Engineer: The target is FlgA, the flagellar basal body P-ring formation protein from Rhodobacterales: MQRLVLLCLAAFLAAPPARAGTVVPARPIRGQSILTAGDLTLSDADTPGALSSIEEAVGKEAKVTLYTGRPILVNQIGEPALVERNQLVRMTYADGRLSITAEGRALDRAGVGEEVRVMNLTSRQVVTGQVTPRGGVMVAR

The starting nanobody, numbered sequentially like the target, is: DVQLVESGGGLVQPGGSLRLSCAASESISSINFLAWYRQGPGEQRELVAVINSGGLTDYADSVKGRFTISRDNAKNMVYLLMSNLRPEDTAVYYCNRKRTGPWGQGTQVTVSS

Predicted structure:
Amino acid sequence: MQRLVLLCLAAFLAAPPARAGTVVPARPIRGQSILTAGDLTLSDADTPGALSSIEEAVGKEAKVTLYTGRPILVNQIGEPALVERNQLVRMTYADGRLSITAEGRALDRAGVGEEVRVMNLTSRQVVTGQVTPRGGVMVAR
Amino acid sequence: DVQLVESGGGLVQPGGSLRLSCAASESISSINFLAWYRQGPGEQRELVAVINSGGLTDYADSVKGRFTISRDNAKNMVYLLMSNLRPEDTAVYYCNRKRTGPWGQGTQVTVSS
């Protein structure tokens, strides 16, 4: 009447090893520099918010100086600048059904898909936009 | 956090068309920028199309004239209509609001004869 389940369940949850590691600079990296594979190495640390892929970092721009051995956070790198501070840029925005173009001056350094503040040269209004693939600035509204 | 889930990928012949969909977990009406990115084999992820809250769009040169991004705020959907597809458009396509992520699994588009 008693069922003794003698299953020695050697259930090995053979999870594949997680790709652990945190990208750190192998040497100091100056802000506004483009990252190269030789600048980077992996640390065994697992730091939240840090980059874990050297491949994704190569070709990006350091937003700030990065120090040897310190985890590189995702927000400390970005796209290479397509728009420079004080650069004249074409702004586009919608007004009802109209697409309106205006000239502006970038107040930030930014790459494709990044936000940038722009002063409209006619109205002197400062607005936030996004750098487009073609190097203009699309205003948020 | 808004979650964005891509779908609609598949295998198509060169010259074909495909519409990708991106379903948002929350209202997108207040999201200023929504975009499609793609990552080909051995390549870095690139921004291919962007749309702002007012419906203005822009495109990478490689896809302009062939791809159309749109958004439907009532349905919380973003779309990418791809026309005249070429083998070099083969990639995993991602929908996102921020270049820094987080990224979904994406949807695979394969253009092959």
């Amino acid at each position: 009447m008693q069922r003794l389940v003698l299953l020695c369940l050697a259930a090995f949850l053979a999870a594949p090893p997680a790709r652990a590691g945190t990208v750190v600079p192998a040497r100091p990296i100056r802000g506004q520099s483009i990252l190269t594979a030789g600048d980077l190495t992996l640390s065994d640390a697992d730091t939240p918010g840090a980059l874990s892929s050297i491949e994704e970092a190569v070709g990006k721009e350091a937003k700030v100086t990065l120090y040897t051995g310190r985890p590189i956070l995702v927000n400390q790198i970005g796209e290479p600048a397509l728009v420079e501070r004080n650069q004249l840029v074409r702004m586009t925005y919608a007004d009802g059904r109209l697409s309106i173009t205006a000239e502006g001056r970038a107040l930030d350094r930014a790459g494709v898909g990044e936000e940038v503040r722009v002063m409209n040269l006619t109205s002197r209004q400062v607005v936030t936009g996004q750098v487009t693939p073609r190097g203009g600035v699309m205003v948020a509204r | 956090d808004v979650q964005l889930v891509e779908s609609g990928g598949g295998l198509v012949q060169p010259g074909g068309s495909l519409r990708l969909s991106c379903a948002a977990s929350e209202s997108i009406s207040s999201i200023n920028f929504l975009a499609w990115y793609r990552q080909g084999p051995g390549e870095q992820r690139e921004l291919v199309a962007v749309i702002n809250s007012g419906g203005l769009t822009d495109y990478a040169d490689s896809v302009k004239g062939r791809f159309t991004i749109s958004r439907d705020n009532a349905k919380n959907m973003v779309y990418l209509l791809m026309s005249n597809l070429r083998p070099e458009d083969t990639a995993v396509y991602y929908c996102n609001r921020k270049r820094t992520g987080p990224w979904g699994q994406g949807t695979q588009v394969t253009v092959s004869s």

Analyst: All structures here are predicted, and every verdict on binding is computed from them rather than measured.

Engineer: Rate Ser53Trp in the binder as positive, negative or null for affinity.

Analyst: Positive, most likely. In CDR2, Ser53 hydrogen-bonds to the backbone of the target's Ala140. Tryptophan trades that bond for contact with Tyr93, Asp95 and Arg141, and the binder's Gly54 gains a backbone hydrogen bond with the target's Gly96. The broader contact plausibly outweighs what is lost, and this becomes the best design so far.

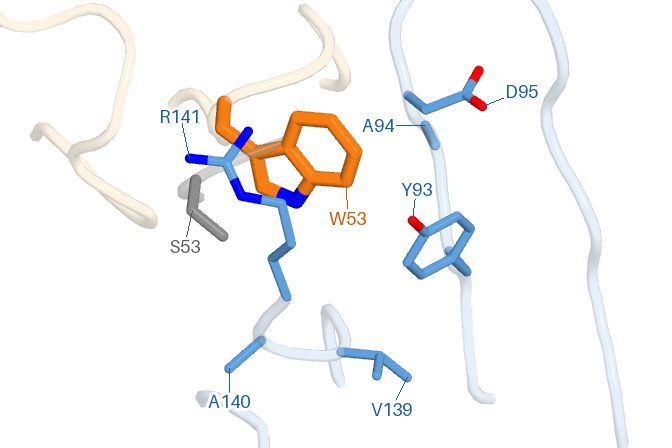
Ser53Trp near the target's Tyr93, Asp95 and Arg141, with the old side chain gray, the new one orange and target residues blue. Dashes in these pictures mark polar contacts in a single prediction; the text follows the consensus of the predictions, so the two can differ.

Engineer: Gain, loss or no change from Gly54Met/Thr100Ser?

Analyst: A large predicted loss, so neither is kept. Met54 touches the target's Ala94 and Gly96, but the backbone bond to Gly96 disappears, and the binder's Trp53 leaves Tyr93 and Asp95. Position 100, in CDR3, has no steady contact either way, so suspicion falls on the methionine.

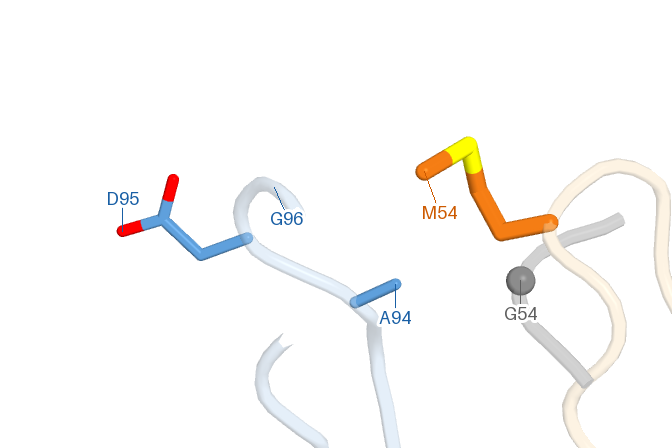
Gly54Met beside the target's Ala94, Asp95 and Gly96.

Engineer: How would binding shift if the binder took on Ser30Gln/Trp53Leu?

Analyst: It would likely weaken, and the pair is dropped. In CDR1, Ser30 makes a backbone hydrogen bond with the target's Arg141 that Gln30 lacks. Leu53 still reaches Arg141 but gives up the ring's contacts with Tyr93 and Asp95. Either could contribute.

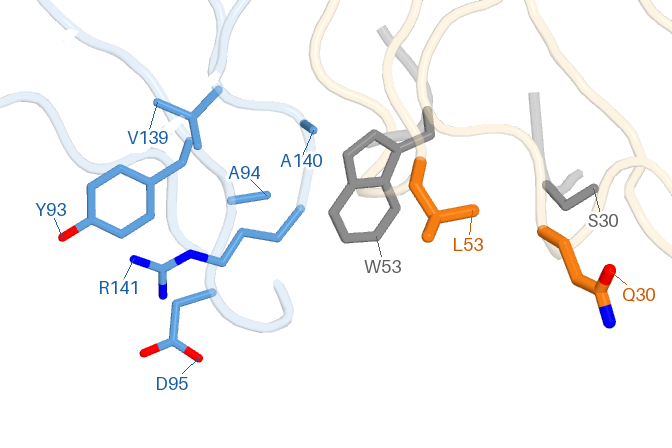
Trp53Leu and Ser30Gln with the target's Tyr93, Asp95 and Arg141.

Engineer: Is Asn32Asp/Thr57Lys expected to increase affinity?

Analyst: Yes, an increase is expected. In CDR1, Asp32 keeps asparagine's contact with the target's Ala140 and its bond to the Arg141 backbone, and its negative charge adds a salt bridge with that arginine. Position 57 only grazes the target's Met138 before and after. The aspartate looks the likelier cause, though both enter the best design so far.

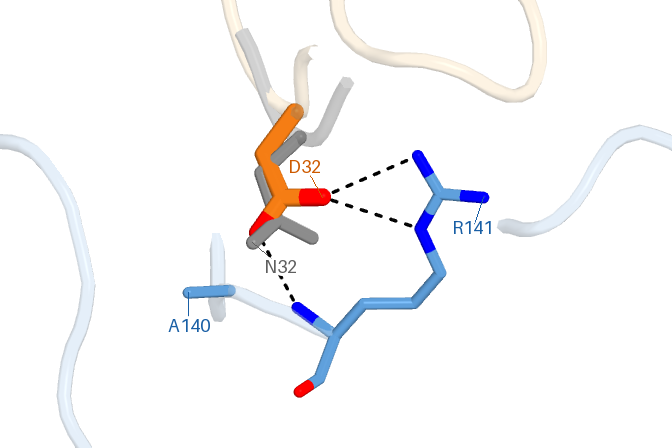
Asn32Asp beside the target's Ala140 and Arg141.

Engineer: How do you rate Asp32Ser/Asn52Val/Asp58Glu/Arg97Ser?

Analyst: Strongly negative, most likely, and the variant is discarded. It cannot be placed reliably on the target, so only the old contacts are known. Asp32 paired with the target's Arg141, Asn52 bonded to the Ala94 backbone, Asp58 bonded to Thr132 and the Arg134 backbone, and Arg97 brushed Gln130. Disturbing several polar anchors together may be too much.

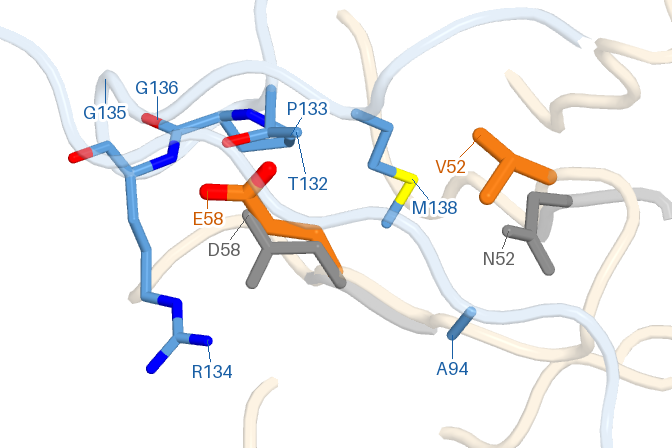
Asp58Glu and Asn52Val, laid onto the earlier pose, near the target's Ala94, Thr132, Arg134 and Met138.

Engineer: Gain, loss or no change from Gly54Met alone?

Analyst: A large predicted loss, so glycine stays. Methionine touches the target's Ala94 but forfeits the backbone bond with Gly96. Nearby in the binder, Asn52 loses its bond to Ala94, and Trp53 loses Tyr93 and Asp95. A long side chain here seems to unsettle CDR2.

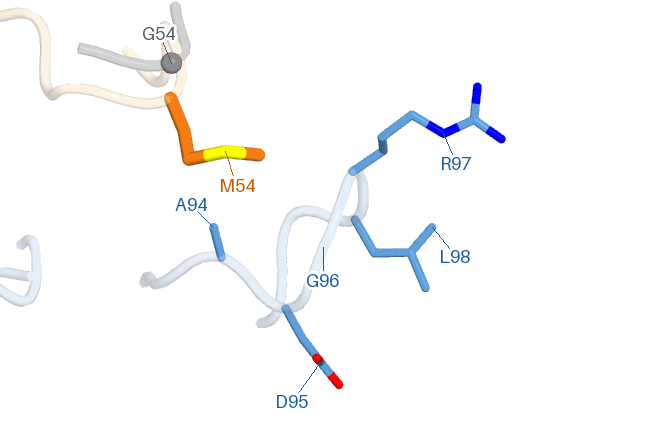
Gly54Met beside the target's Ala94 through Leu98.

Engineer: How would binding shift with Ser30Thr/Phe33Leu/Val50Leu/Asp58Arg?

Analyst: It would likely weaken sharply, so none is adopted. No trustworthy complex emerges. Ser30 only skimmed the target's Arg141, but Phe33 lay against Gln130, Met138 and Ala140, and Val50 against Met138. Arg58 would replace a hydrogen-bonding acid with a positive charge near the target's Arg134. Repulsion and poorer packing are both plausible.

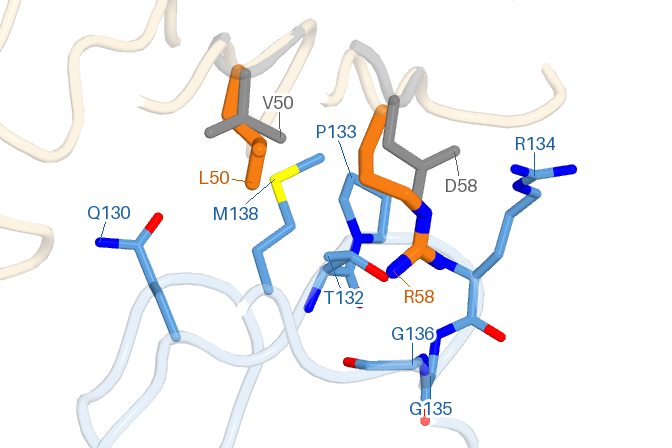
Asp58Arg and Val50Leu, laid onto the earlier pose, near the target's Thr132, Arg134 and Met138.

Engineer: Is Ser30Asn/Phe33Trp/Trp53Glu/Tyr59Arg expected to increase affinity?

Analyst: No, a large decrease is expected, and the variant is set aside. Its position on the target is again uncertain. It enlarges the ring that sat on the target's Met138 and puts an acid where Trp53 touched Asp95, either of which might hurt. Ser30 and Tyr59 had only marginal contacts.

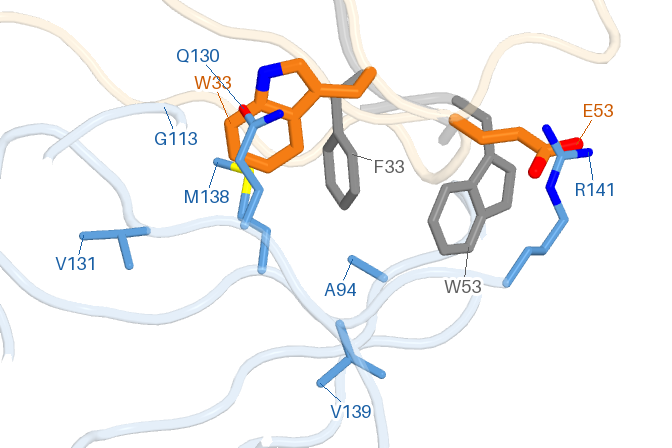
Phe33Trp and Trp53Glu, laid onto the earlier pose, near the target's Gln130, Met138 and Arg141.

Engineer: Rate Asp32Asn/Trp53Ser for affinity.

Analyst: Strongly negative, most likely, so these reversions are not kept. Asn32 touches the target's Ala140 but has neither the salt bridge nor the backbone bond with Arg141. Ser53 recovers its bond to Ala140 while surrendering tryptophan's broad contact. Both positions thus let go of Arg141.

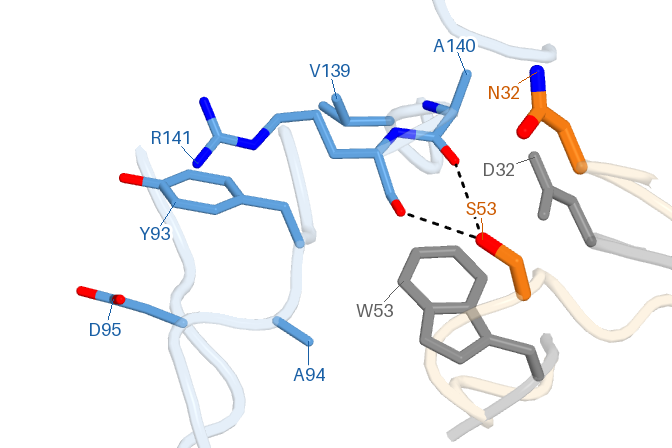
Trp53Ser and Asp32Asn with the target's Tyr93, Asp95, Ala140 and Arg141.

Engineer: Gain, loss or no change from Asp32Asn alone?

Analyst: A large predicted loss, so aspartate stays. Asparagine still bonds to the backbone of the target's Arg141, but the salt bridge is gone, and the binder's Trp53 slips off Val139 and Ala140. The two side chains are nearly the same shape, which suggests that the charge matters in this design.

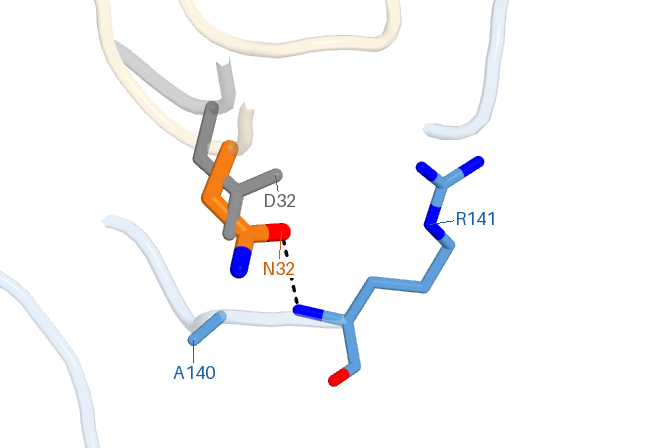
Asp32Asn beside the target's Ala140 and Arg141.

Engineer: How would binding shift with Trp53Ser/Lys57Thr/Arg99Pro/Thr100Ser?

Analyst: It would probably strengthen, making this the best design so far. Ser53 exchanges the ring's contacts for the bond to the target's Ala140 backbone. In CDR3, Pro99 still touches Glu79 and Gly113, shedding arginine's salt bridge with Glu79 but also its like-charge approach to the target's Lys60. Positions 57 and 100 contribute little contact.

Elsewhere in the binder, Phe33 regains Gly129 and Val139, and Arg45 pairs with Glu56, although Asp32 loses contact with Arg141. Proline may help by stiffening the loop and removing repulsion, but its effect is not isolated.

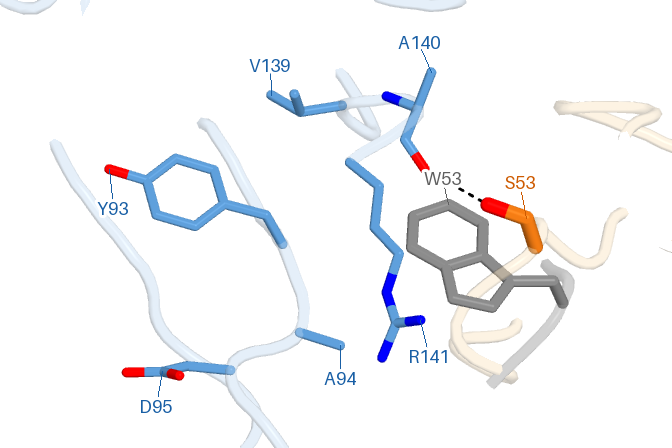
Trp53Ser with the target's Tyr93, Asp95, Ala140 and Arg141.

Engineer: Is Phe33Met/Pro99Gly expected to increase affinity?

Analyst: No, a large decrease is expected, and both are dropped. The variant has no dependable docked arrangement. Phe33 covered the target's Gly129, Gln130 and Met138 through Ala140, while Pro99 rested on Glu79 and Gly113. Replacing both rings with flexible residues may loosen the fit.

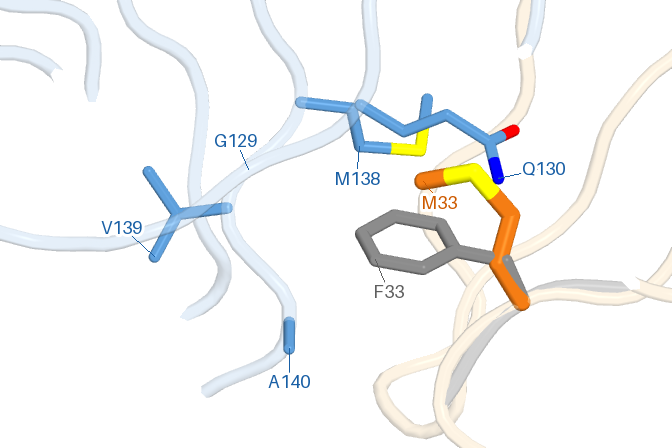
Phe33Met, laid onto the earlier pose, near the target's Gly129, Gln130 and Met138 through Ala140.

Engineer: Rate Asp32Arg/Pro99Ser for affinity.

Analyst: Negative, most likely, so the pair is not retained. Arg32 keeps touching the target's Ala140 and gains a salt bridge with Glu115, while Ser99 keeps proline's partners, Glu79 and Gly113. The contacts don't explain the decline. A positive charge near Arg141 or a looser CDR3 could be responsible.

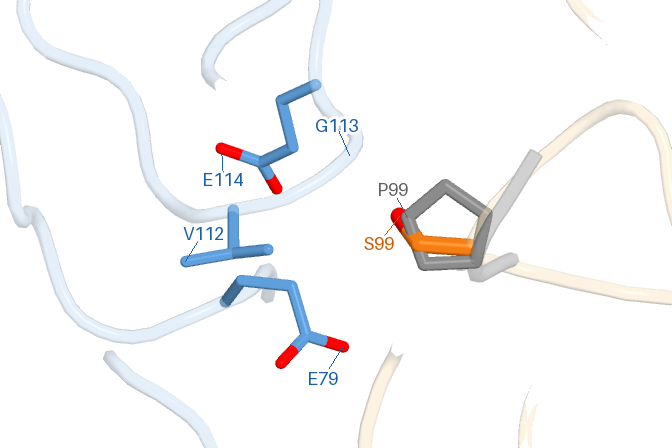
Pro99Ser beside the target's Glu79 and Gly113.

Engineer: Gain, loss or no change from Phe33His/Thr57Ile?

Analyst: A predicted loss, so neither carries forward. His33 retains the target's Gln130 and Met138, even bonding to the Met138 backbone, but loses Gly129, Val139 and Ala140. The binder's Ser53 also loses its bond to Ala140. Position 57 remains peripheral, so the smaller, more polar ring is the likelier cause.

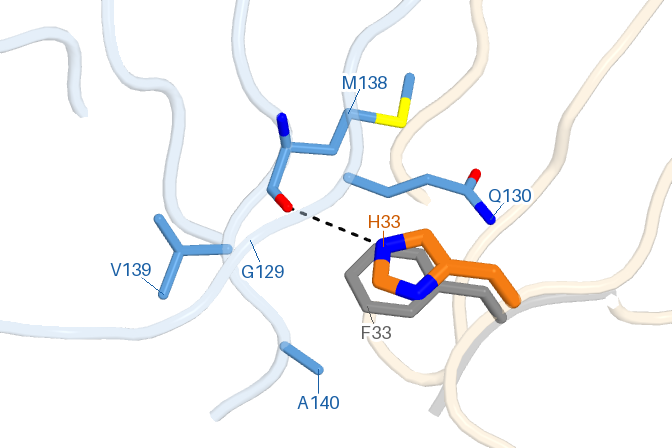
Phe33His with the target's Gly129, Gln130 and Met138 through Ala140.

Engineer: How would binding shift with Leu56Ile?

Analyst: It would probably not shift, and leucine stays. This CDR2 residue lies across the target's Thr92, Tyr93, Ala94 and Met138, all in strands. Isoleucine preserves those contacts and adds Ser99, so the patch appears to accept either similarly sized aliphatic side chain.

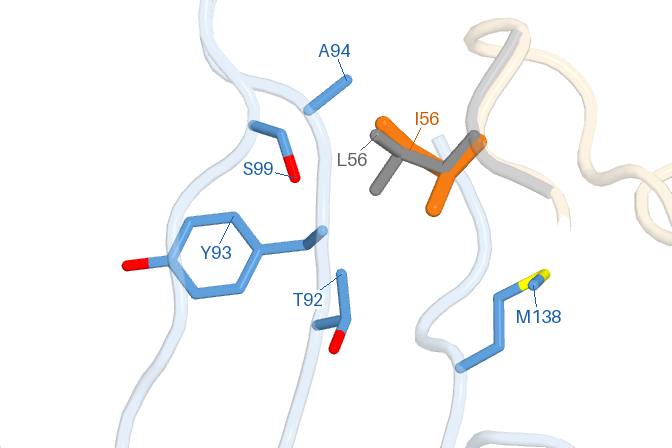
Leu56Ile against the target's Thr92, Tyr93, Ala94, Ser99 and Met138.

Engineer: Is Phe33Trp/Leu56Phe expected to increase affinity?

Analyst: No, a large decrease is expected, and the variant is discarded. Trp33 reaches the target's Gly113 and Thr132 but leaves Gly129, Val139 and Ala140. Phe56 gains a backbone bond with Ser99 but leaves Tyr93 and Ala94. The whole binder shifts, breaking the Arg45 salt bridge and the hydrogen bonds from Asn52 and Ser53. Together, the larger side chains seem too bulky around the target's Met138.

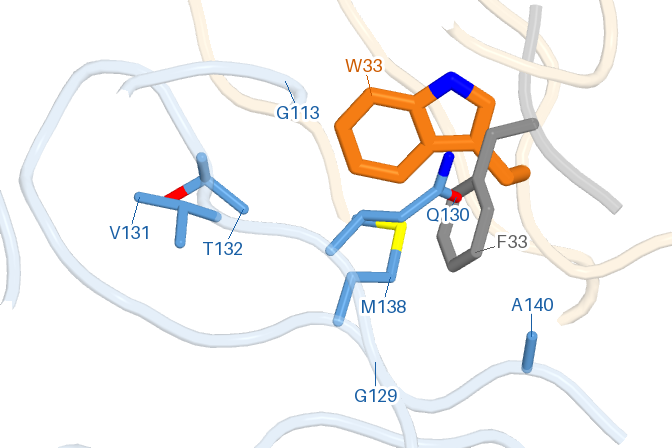
Phe33Trp near the target's Gly113, Gln130, Thr132 and Met138.

Engineer: Rate Gly54Ala for affinity.

Analyst: Null, most likely, so glycine remains. It only brushes the target's Ala94 in this design, and alanine adds just a faint touch on Ala140. A methyl group apparently fits. Methionine was tried beside Trp53, with a bond to the target's Gly96 at stake, so size may not be the only difference.

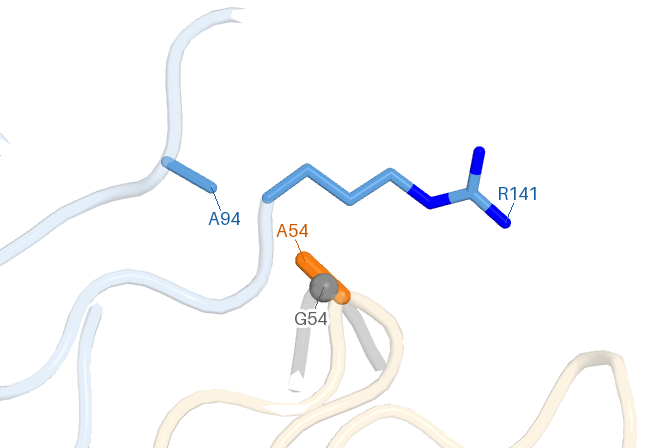
Gly54Ala near the target's Ala94 and Arg141.

Engineer: Gain, loss or no change from Asn52Ile?

Analyst: A predicted loss, so asparagine stays. Isoleucine still contacts the target's Met138 but cannot make the side-chain hydrogen bond to the Val139 backbone. The binder's Phe33 also loses Val139, and Ser53 its bond to Ala140. The amide seems to hold CDR2 against this stretch of the target.

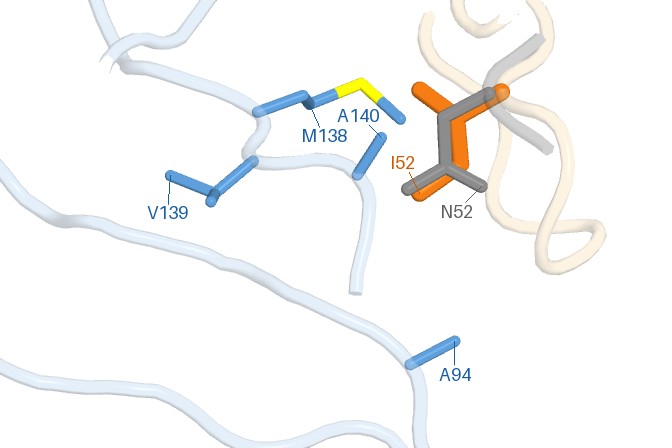
Asn52Ile beside the target's Ala94 and Met138 through Ala140.

Engineer: Which design is best overall?

Analyst: The one that differs from the start by Asn32Asp/Arg99Pro/Thr100Ser. It is predicted to bind far better, with a confidently modelled interface: DVQLVESGGGLVQPGGSLRLSCAASESISSIDFLAWYRQGPGEQRELVAVINSGGLTDYADSVKGRFTISRDNAKNMVYLLMSNLRPEDTAVYYCNRKPSGPWGQGTQVTVSS

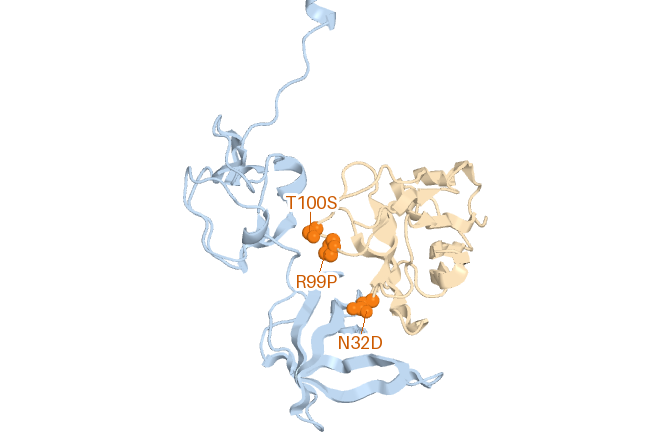
The final complex, with the target pale blue, the binder pale orange and side chains that differ from the start as orange spheres.

Engineer: What does this target want from a binder?

Analyst: The predictions favor a close fit around the target's Met138 through Ala140. That means phenylalanine at binder position 33, leucine or isoleucine at 56, and asparagine at 52 to bond to the target's backbone. Position 53 can offer serine's hydrogen bond or tryptophan's broad contact, depending on the other residues, while 54 is best kept small.

They also favor aspartate at 32, although its salt bridge with the target's Arg141 is absent from the final model. Proline at 99 sits well against Glu79 and Gly113, but it arrived with other mutations. Asp58 bonds to the target's Thr132, and the framework supplies Leu47 against Val112 and Pro133, plus salt bridges from Arg45 to Glu56 and Asp61 to Arg134.

The predictions argue against methionine at 54, isoleucine at 52, enlarging 33 and 56 together, and changing several anchors at once. Every replacement of Phe33 or Asp58 also fared worse, though always alongside other mutations.